Engineering a nanobody against YfcL

A phenylalanine projected from a helix of YfcL, a protein from Vibrionaceae, and presented its aromatic ring to the binder. Around it lay a mostly helical site with nonpolar side chains, many acidic residues and one arginine. The binder was a nanobody of 120 residues.

The target sequence, which may represent one domain of the protein, was: MIQEYEEKILDLIDAMVETASDDELFASGYLRGHISLAAADCEQEGMDEVATLKARVDESLKSNANELNPSDQVLVRNFWASLQEQAG

The starting nanobody was: DVQLVESGGGLVQPGGSLRLSCAASGDVFSIKFAGWYRQAPGKQRELVATIALGGRTAYADSVKGRFTISRDNAKNTVYLQMNSLRPEDTAVYYCNALILSTSGVVSDYWGQGTLVTVSS

Predicted structure:
């Protein structure tokens, strides 16, 4: 479940990479890292639900907002929303 | 095939410095995005620093001003310069990268990790 979702997200990122703007490339790479961290945490806790993963990614981005300036925070958040719409 | 190999870890005293390297080998066309993560004993893995192809970076709040991520595209290598090291920086450090292969496939890779110990 989560592993399949992660792969779907990576496939969507892979499809955009050659045409991505600098903003999109940064946002996709940064977000991918946080998704990977959240997925690893879910696995360690024995969780496999995509809804749980989504909540953990949201919390990770919120808790680590100081890693980014405000415009990059918006960029990453918007990109995450777009990926969820495409992946389900 | 592509592999990431970290190096440069070791034992260092508080206040010291280390430089970690993450070399991508194999069918590498370009590293689109890369990052350093760390995991201390008993803790969850955490982001340390990231760098995009265009050079844009992000840093964990705990390392800002002390650590610098950089890249050498000609060598397909990403670096983490760690200054003013503290005991709480003790962890296994992992490299992660989104890599475009020479065959045109984009994929995500993790290294095996390199241990950094900061202790008197």
């Amino acid at each position: 479940m989560i592993q399949e979702y992660e792969e779907k997200i990576l496939d969507l990122i892979d499809a955009m990479v050659e045409t991505a703007s600098d903003d999109e490339l940064f946002a996709s790479g940064y977000l991918r890292g946080h998704i990977s961290l959240a997925a690893a945490d879910c696995e360690q806790e024995g969780m496999d639900e995509v809804a749980t993963l989504k909540a953990r990614v949201d919390e990770s981005l919120k808790s680590n907002a100081n890693e980014l300036n405000p415009s990059d925070q918006v960029l990453v958040r918007n990109f995450w929303a777009s990926l969820q719409e495409q992946a389900g | 095939d592509v592999q990431l190999v970290e190096s440069g870890g070791g034992l260092v005293q508080p206040g010291g410095s280390l430089r970690l390297s993450c070399a991508a080998s194999g069918d590498v066309f370009s590293i689109k995005f890369a990052g350093w993560y760390r995991q201390a004993p008993g803790k969850q893995r955490e982001l340390v620093a990231t760098i995009a192809l265009g050079g844009r970076t992000a840093y964990a709040d705990s390392v800002k001003g002390r650590f610098t991520i950089s890249r050498d595209n000609a060598k397909n290598t990403v670096y983490l310069q760690m200054n003013s090291l503290r005991p709480e920086d003790t962890a296994v450090y992992y490299c992660n990268a989104l890599i475009l292969s020479t065959s045109g496939v984009v994929s995500d890779y993790w290294g095996q990790g390199t241990l950094v110990t900061v202790s008197s």

Nothing was measured experimentally; every structure and binding effect described here was a computational prediction. Numbering ran sequentially along each chain and followed no antibody scheme. Each candidate carried one mutation and was compared with the template, the best design up to that point.

The first candidate changed F to K at position 33, in the binder's CDR1 loop, where the phenylalanine rested against target F26, G29 and Y30. Carrying this mutation, the binder formed a predicted interaction far weaker than that of the template. It could no longer be placed reliably on the target. A glycine leaves room on a helix for a flat ring to settle between larger neighbors, and a flexible, charged lysine was probably a poor fit for that space.

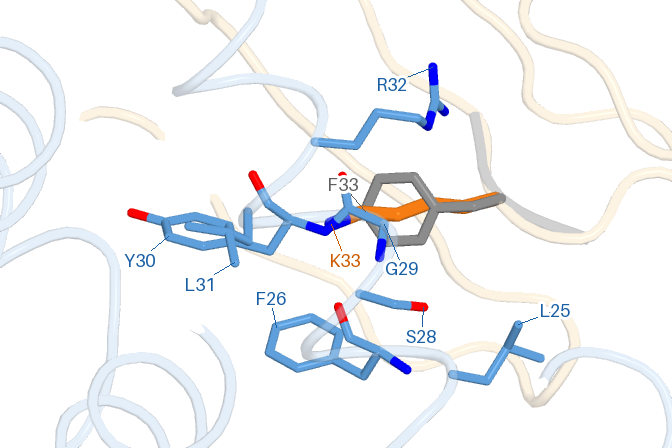
F to K at position 33, overlaid on the template's pose, with the old side chain in gray, the new one in orange and target residues, including F26, G29 and Y30, in blue. The close-ups each come from a single predicted structure, whose polar contacts are dashed; some don't hold up in repeat predictions, and the text doesn't count them.

The next mutation was L to N at position 53, in CDR2, where the leucine lay against target L25. Introduced into the binder, it lowered the predicted affinity. The asparagine only grazed L25, which suggested that a polar amide could not replace the hydrophobic contact between two leucines.

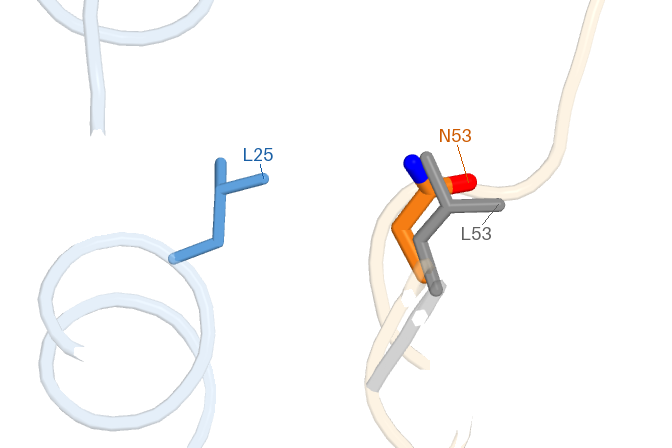
L to N at position 53, beside target L25.

In CDR3, G to R at position 104 replaced a glycine that just reached target E18. Grafting this mutation onto the template greatly loosened its modelled grip, and no dependable binding arrangement emerged. An arginine near a glutamate might have formed a salt bridge, but the loop may have needed the small size or backbone freedom of glycine.

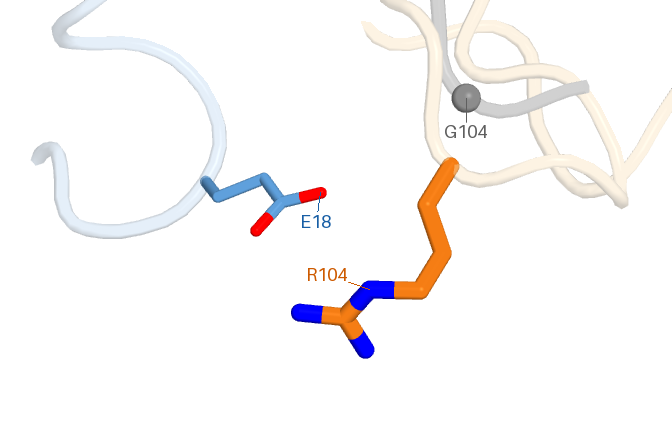
G to R at position 104, beside target E18.

Also in CDR3, L to E at position 98 altered a residue in light contact with target I13, D14, V17 and R32. On this prediction, the mutation made binding little different, and the template was retained. The glutamate formed a salt bridge with target R32 but also approached the negative charge of D14, so attraction and repulsion may have cancelled. Elsewhere, binder Y37 gained a contact with target G33.

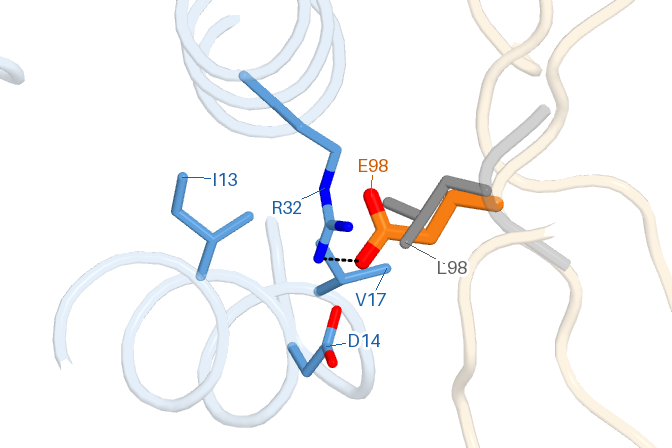
L to E at position 98, with target I13, D14, V17 and R32.

Another CDR3 candidate changed S to R at position 107, where the serine had no lasting contact with the target. The predicted result was a better binder, which became the template. The arginine had no steady partner either, although binder L47, in the framework, now lay against target E67. The contacts did not clearly explain the gain, but an added positive charge may have suited this acidic surface.

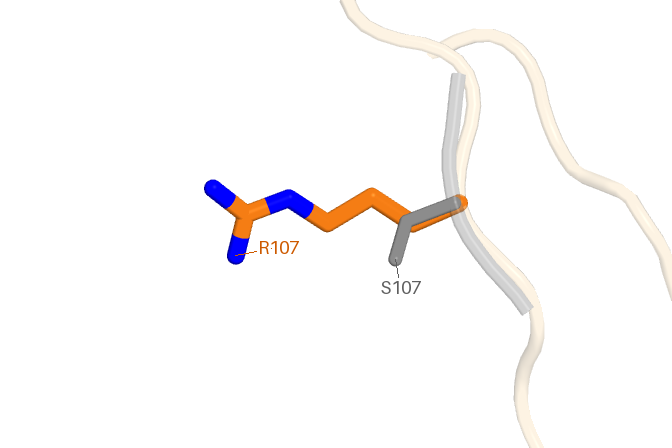
S to R at position 107, with no target residue near enough to be drawn.

With R107 in place, L to I at position 98 replaced a leucine that now brushed target I13, G29 and R32. The computed verdict on binding was strongly unfavorable. The isoleucine packed against R32, while the contact between binder L47 and target E67 disappeared. Isoleucine branches closer to the backbone than either leucine or the glutamate tolerated earlier, and that shape may have disturbed the seating of the loop.

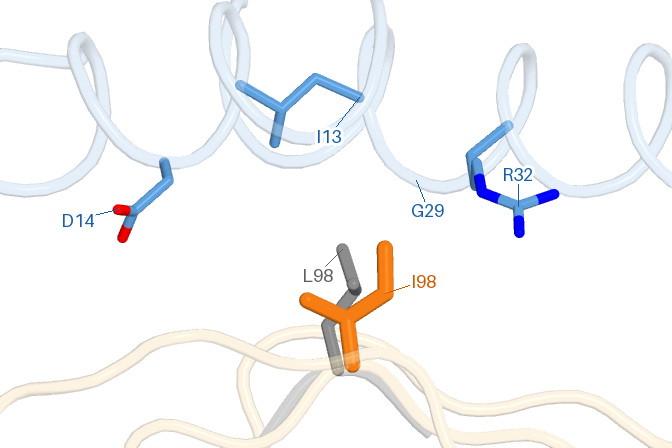
L to I at position 98, with target I13, D14, G29 and R32.

In CDR2, R to F at position 56 replaced an arginine that lay against target D23 and F26 and formed salt bridges with D23 and D72. With phenylalanine there, the modelled interaction was far weaker than that of the template, and the binder had no well-defined position. A ring could in principle stack against F26, but it offered no charge to the two aspartates, a likely cause of the loss.

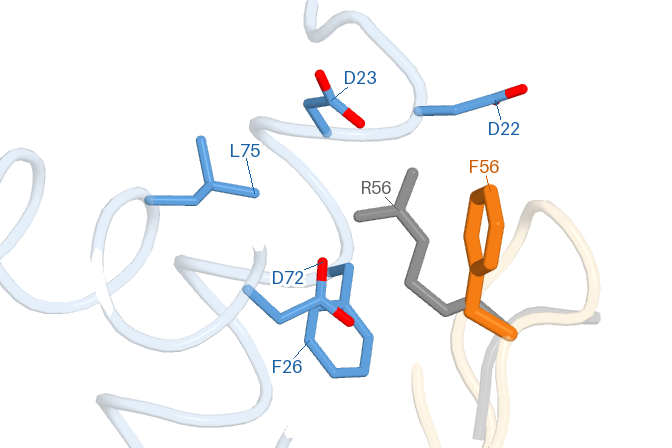
R to F at position 56, overlaid on the template's pose near target D23, F26 and D72.

R to W at position 56 exchanged the same arginine, with its two salt bridges, for a larger ring system. This mutation severely compromised the predicted affinity and left no trustworthy model of the complex. Tryptophan has a broad surface and can donate a hydrogen bond, but neither property appeared to make up for the missing charge.

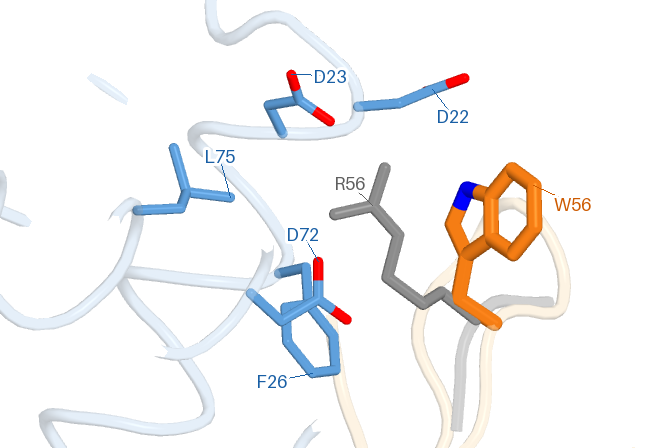
R to W at position 56, overlaid on the template's pose near target D23, F26 and D72.

R to E at position 56 kept a flexible side chain and reversed the charge facing target D23 and D72. On the template, this mutation was predicted to slacken the binder's hold greatly. The bound orientation became uncertain, plausibly because a carboxylate was repelled by the same aspartates that had attracted arginine.

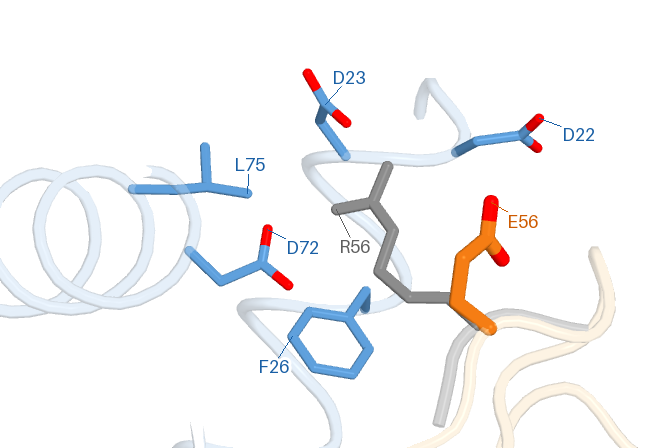
R to E at position 56, overlaid on the template's pose near target D22, D23 and D72.

In CDR3, D to F at position 108 replaced an aspartate that lay against target R32 and formed a salt bridge with it. By the calculation, this mutation made binding much weaker, and no convincing docked arrangement remained. The loss of the ion pair was a likely cause, although the bulk of the ring may have contributed.

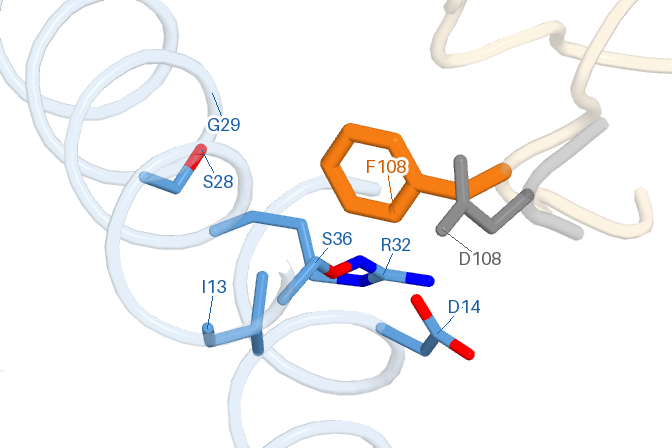
D to F at position 108, with target residues including D14, R32 and S36.

R to Y at position 56 put a phenol in place of the arginine that spanned target D23, F26 and D72. The prediction was a far worse binder, whose placement on the target was again unresolved. A hydroxyl can hydrogen-bond to aspartate, but it carries no charge. Three aromatic residues and an acid had now fared alike, which pointed to a need for positive charge at this position.

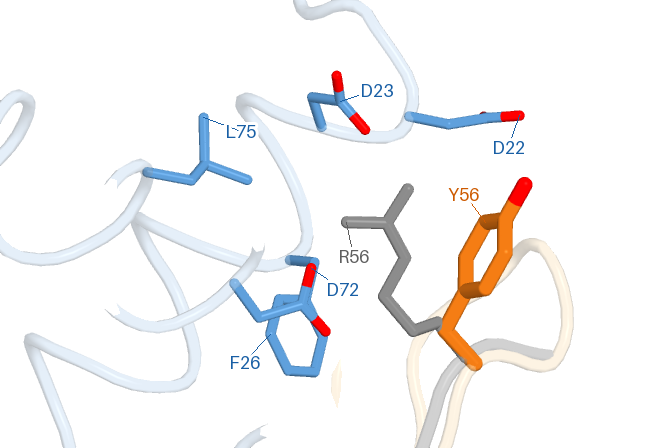
R to Y at position 56, overlaid on the template's pose near target D23, F26 and D72.

Nearby in CDR2, A to S at position 52 added a hydroxyl to a small residue that sat against target F26. The computed verdict on binding was about neutral, and the template kept its alanine. Serine preserved the contact with F26, probably because it was small enough to occupy much the same space.

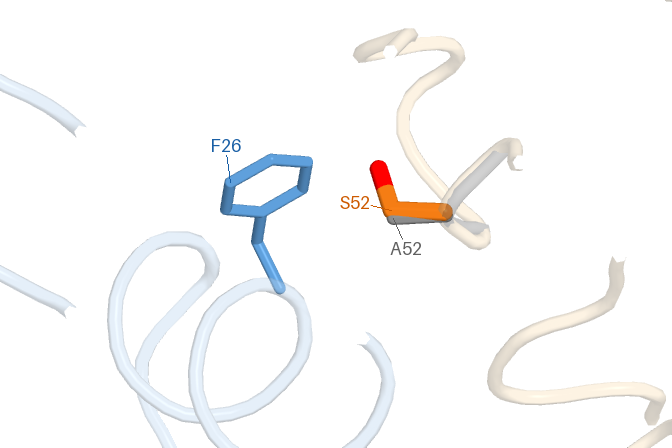
A to S at position 52, beside target F26.

L to W at position 98 enlarged the CDR3 side chain that skimmed target I13, G29 and R32. Carrying tryptophan, the binder was predicted to interact more weakly than the template did. The new ring packed against target I13, V17, L25, S28 and G29, so the contacts alone did not account for the loss. Taken with the glutamate and isoleucine results, this suggested a position more sensitive to shape than to hydrophobicity.

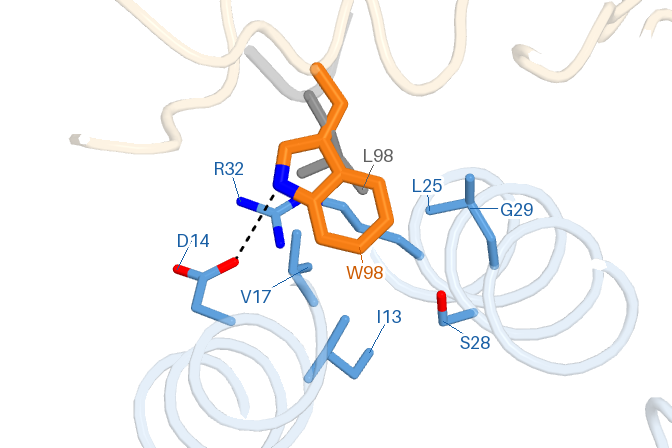
L to W at position 98, with target residues including I13, V17, L25, S28 and G29.

In CDR2, A to F at position 58 enlarged an alanine that nestled against target F26 and Y30. Once introduced, the mutation sharply reduced the expected affinity. The phenylalanine kept both contacts and reached target E67 and L68 as well, but binder F33 lost target Y30, binder L47 lost E67, and binder A52 lost F26. The ring probably acted as a wedge, making its own contacts at the expense of its neighbors.

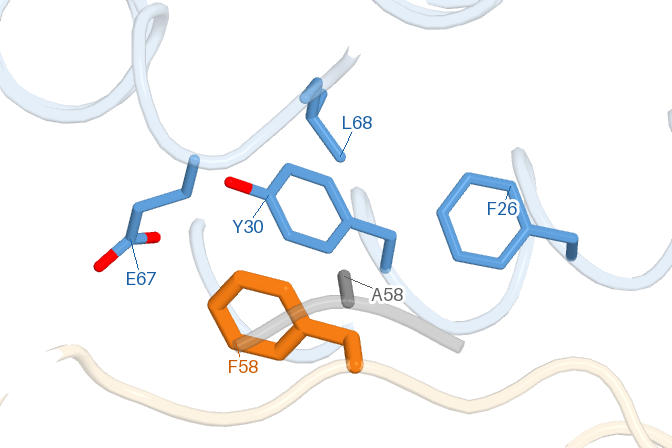
A to F at position 58, with target F26, Y30, E67 and L68.

In CDR3, V to K at position 106 replaced a valine that rested on target D14 and V17. Grafting lysine onto the template greatly loosened its predicted grip. The lysine formed a salt bridge with D14 but gave up V17, and the binder shifted on the target. Binder K32 also left V17, and binder F33 moved from target F26 and Y30 to R32. Binder D108 gained a hydrogen bond to target S36 but approached the like charge of E6. One new ion pair apparently could not repay the lost nonpolar packing.

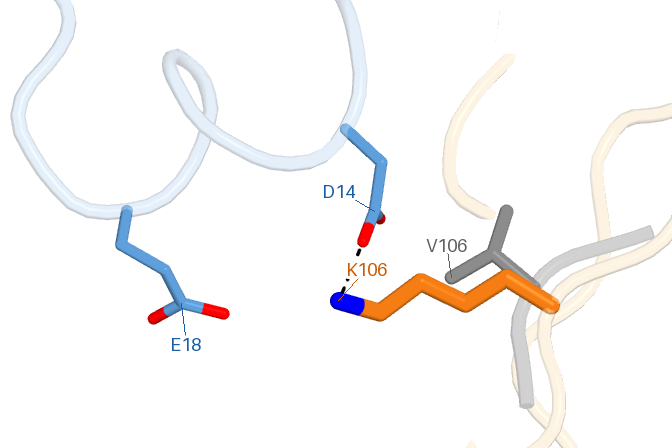
V to K at position 106 near target D14 and E18, with the template overlaid on the new pose.

Y to F at position 59 removed the hydroxyl from a CDR2 residue in slight contact with target N66 and E67. On this prediction, the mutation made binding stronger, and it joined R107 in the template. The phenylalanine touched the same two residues just as lightly, while binder R107 now formed a salt bridge with target D11. A small adjustment in seating may have been responsible, since the local contacts offered no explanation.

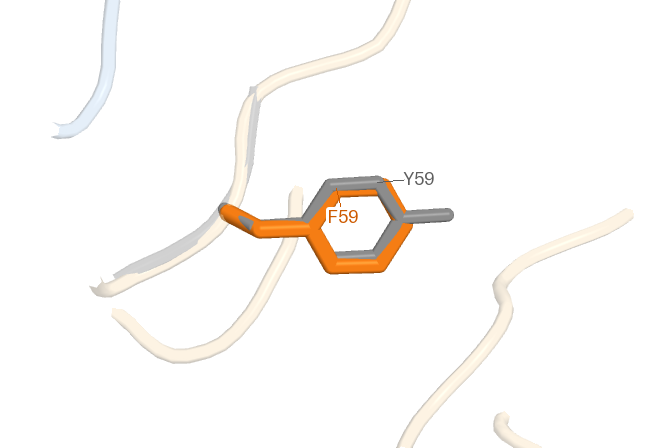
Y to F at position 59, with no target residue near enough to be drawn.

In CDR1, S to I at position 30 changed a serine that had no consistent partner on the target. The computed result was a much poorer binder. The isoleucine found no partner either, and binder R56 lost its packing against target D23. The cause was unclear, although a branched hydrophobic residue may have altered CDR1 and, through it, the neighboring loop.

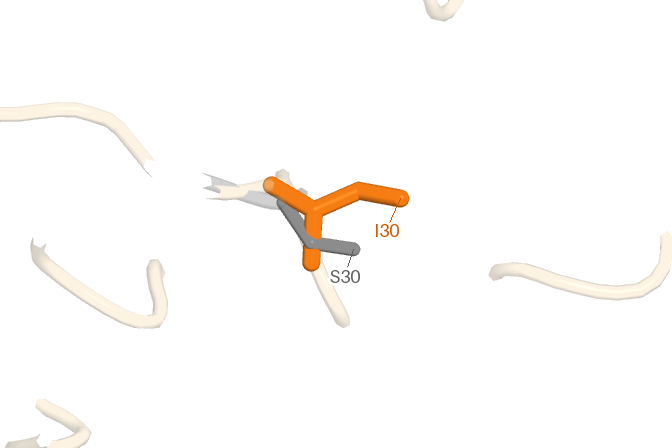
S to I at position 30, with no target residue close enough to appear.

R to Q at position 107 replaced the arginine now paired with target D11. The predicted effect on binding was strongly unfavorable. Glutamine made no lasting contact with the target, and binder L47 lost a contact with target Y30. Because glutamine is long and polar but neutral, its result, together with that of the original serine, supported the inference that charge mattered here.

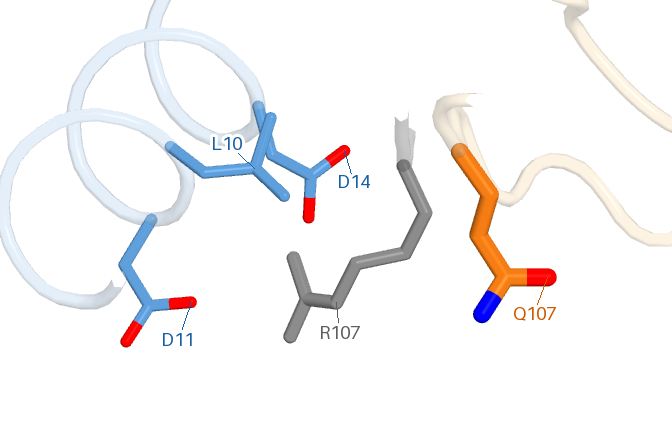
R to Q at position 107, with target L10, D11 and D14.

In CDR1, K to L at position 32 replaced a binder lysine that lay against target V17 and L25. Carrying leucine, the binder formed a stronger predicted interaction than the template did, and the mutation was kept. The leucine packed against V17 alone. The gain therefore seemed to come from better-matched chemistry, since placing a charged side chain against a hydrophobic patch can cost it favorable contacts with water.

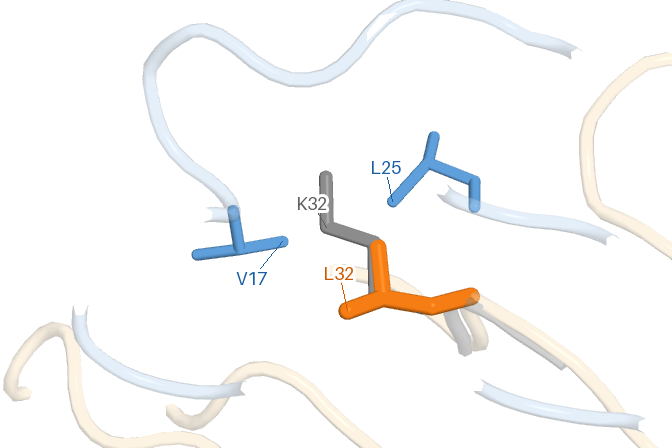
K to L at position 32, with target V17 and L25.

This candidate was the best design overall. It combined S to R at position 107, Y to F at position 59 and K to L at position 32. It was predicted to bind far better than the starting nanobody, and its interface was modelled with confidence.

Its sequence was: DVQLVESGGGLVQPGGSLRLSCAASGDVFSILFAGWYRQAPGKQRELVATIALGGRTAFADSVKGRFTISRDNAKNTVYLQMNSLRPEDTAVYYCNALILSTSGVVRDYWGQGTLVTVSS

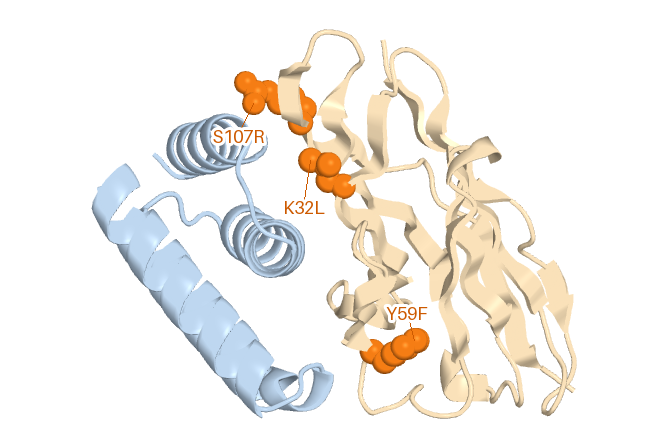
The whole final complex, with the target in pale blue, the binder in pale orange and the side chains that differ from the start as orange spheres.

Taken together, the predictions favored a binder with a closely fitted nonpolar center. Against target F26, G29 and Y30, they favored an aromatic ring at binder position 33 and small residues at 52 and 58, with serine tolerated at 52. Against target V17 they favored aliphatic side chains at 32 and 106. Leucine was preferred to asparagine at 53, and phenylalanine to tyrosine at 59. Framework residues extended the interface to target L37, D41, N66 and E67, although those binder positions were not varied.

Around that center, the predictions favored three charge pairings: binder R56 with target D23 and D72, binder R107 with target D11, and binder D108 with target R32. They disfavored removing any of those charges, placing lysine against the nonpolar patches, and adding large rings at 58 or 98, even where the rings made more contacts. They also disfavored isoleucine at 30 or 98 and arginine in place of glycine at 104, all positions where the original residue had made little direct contact with the target.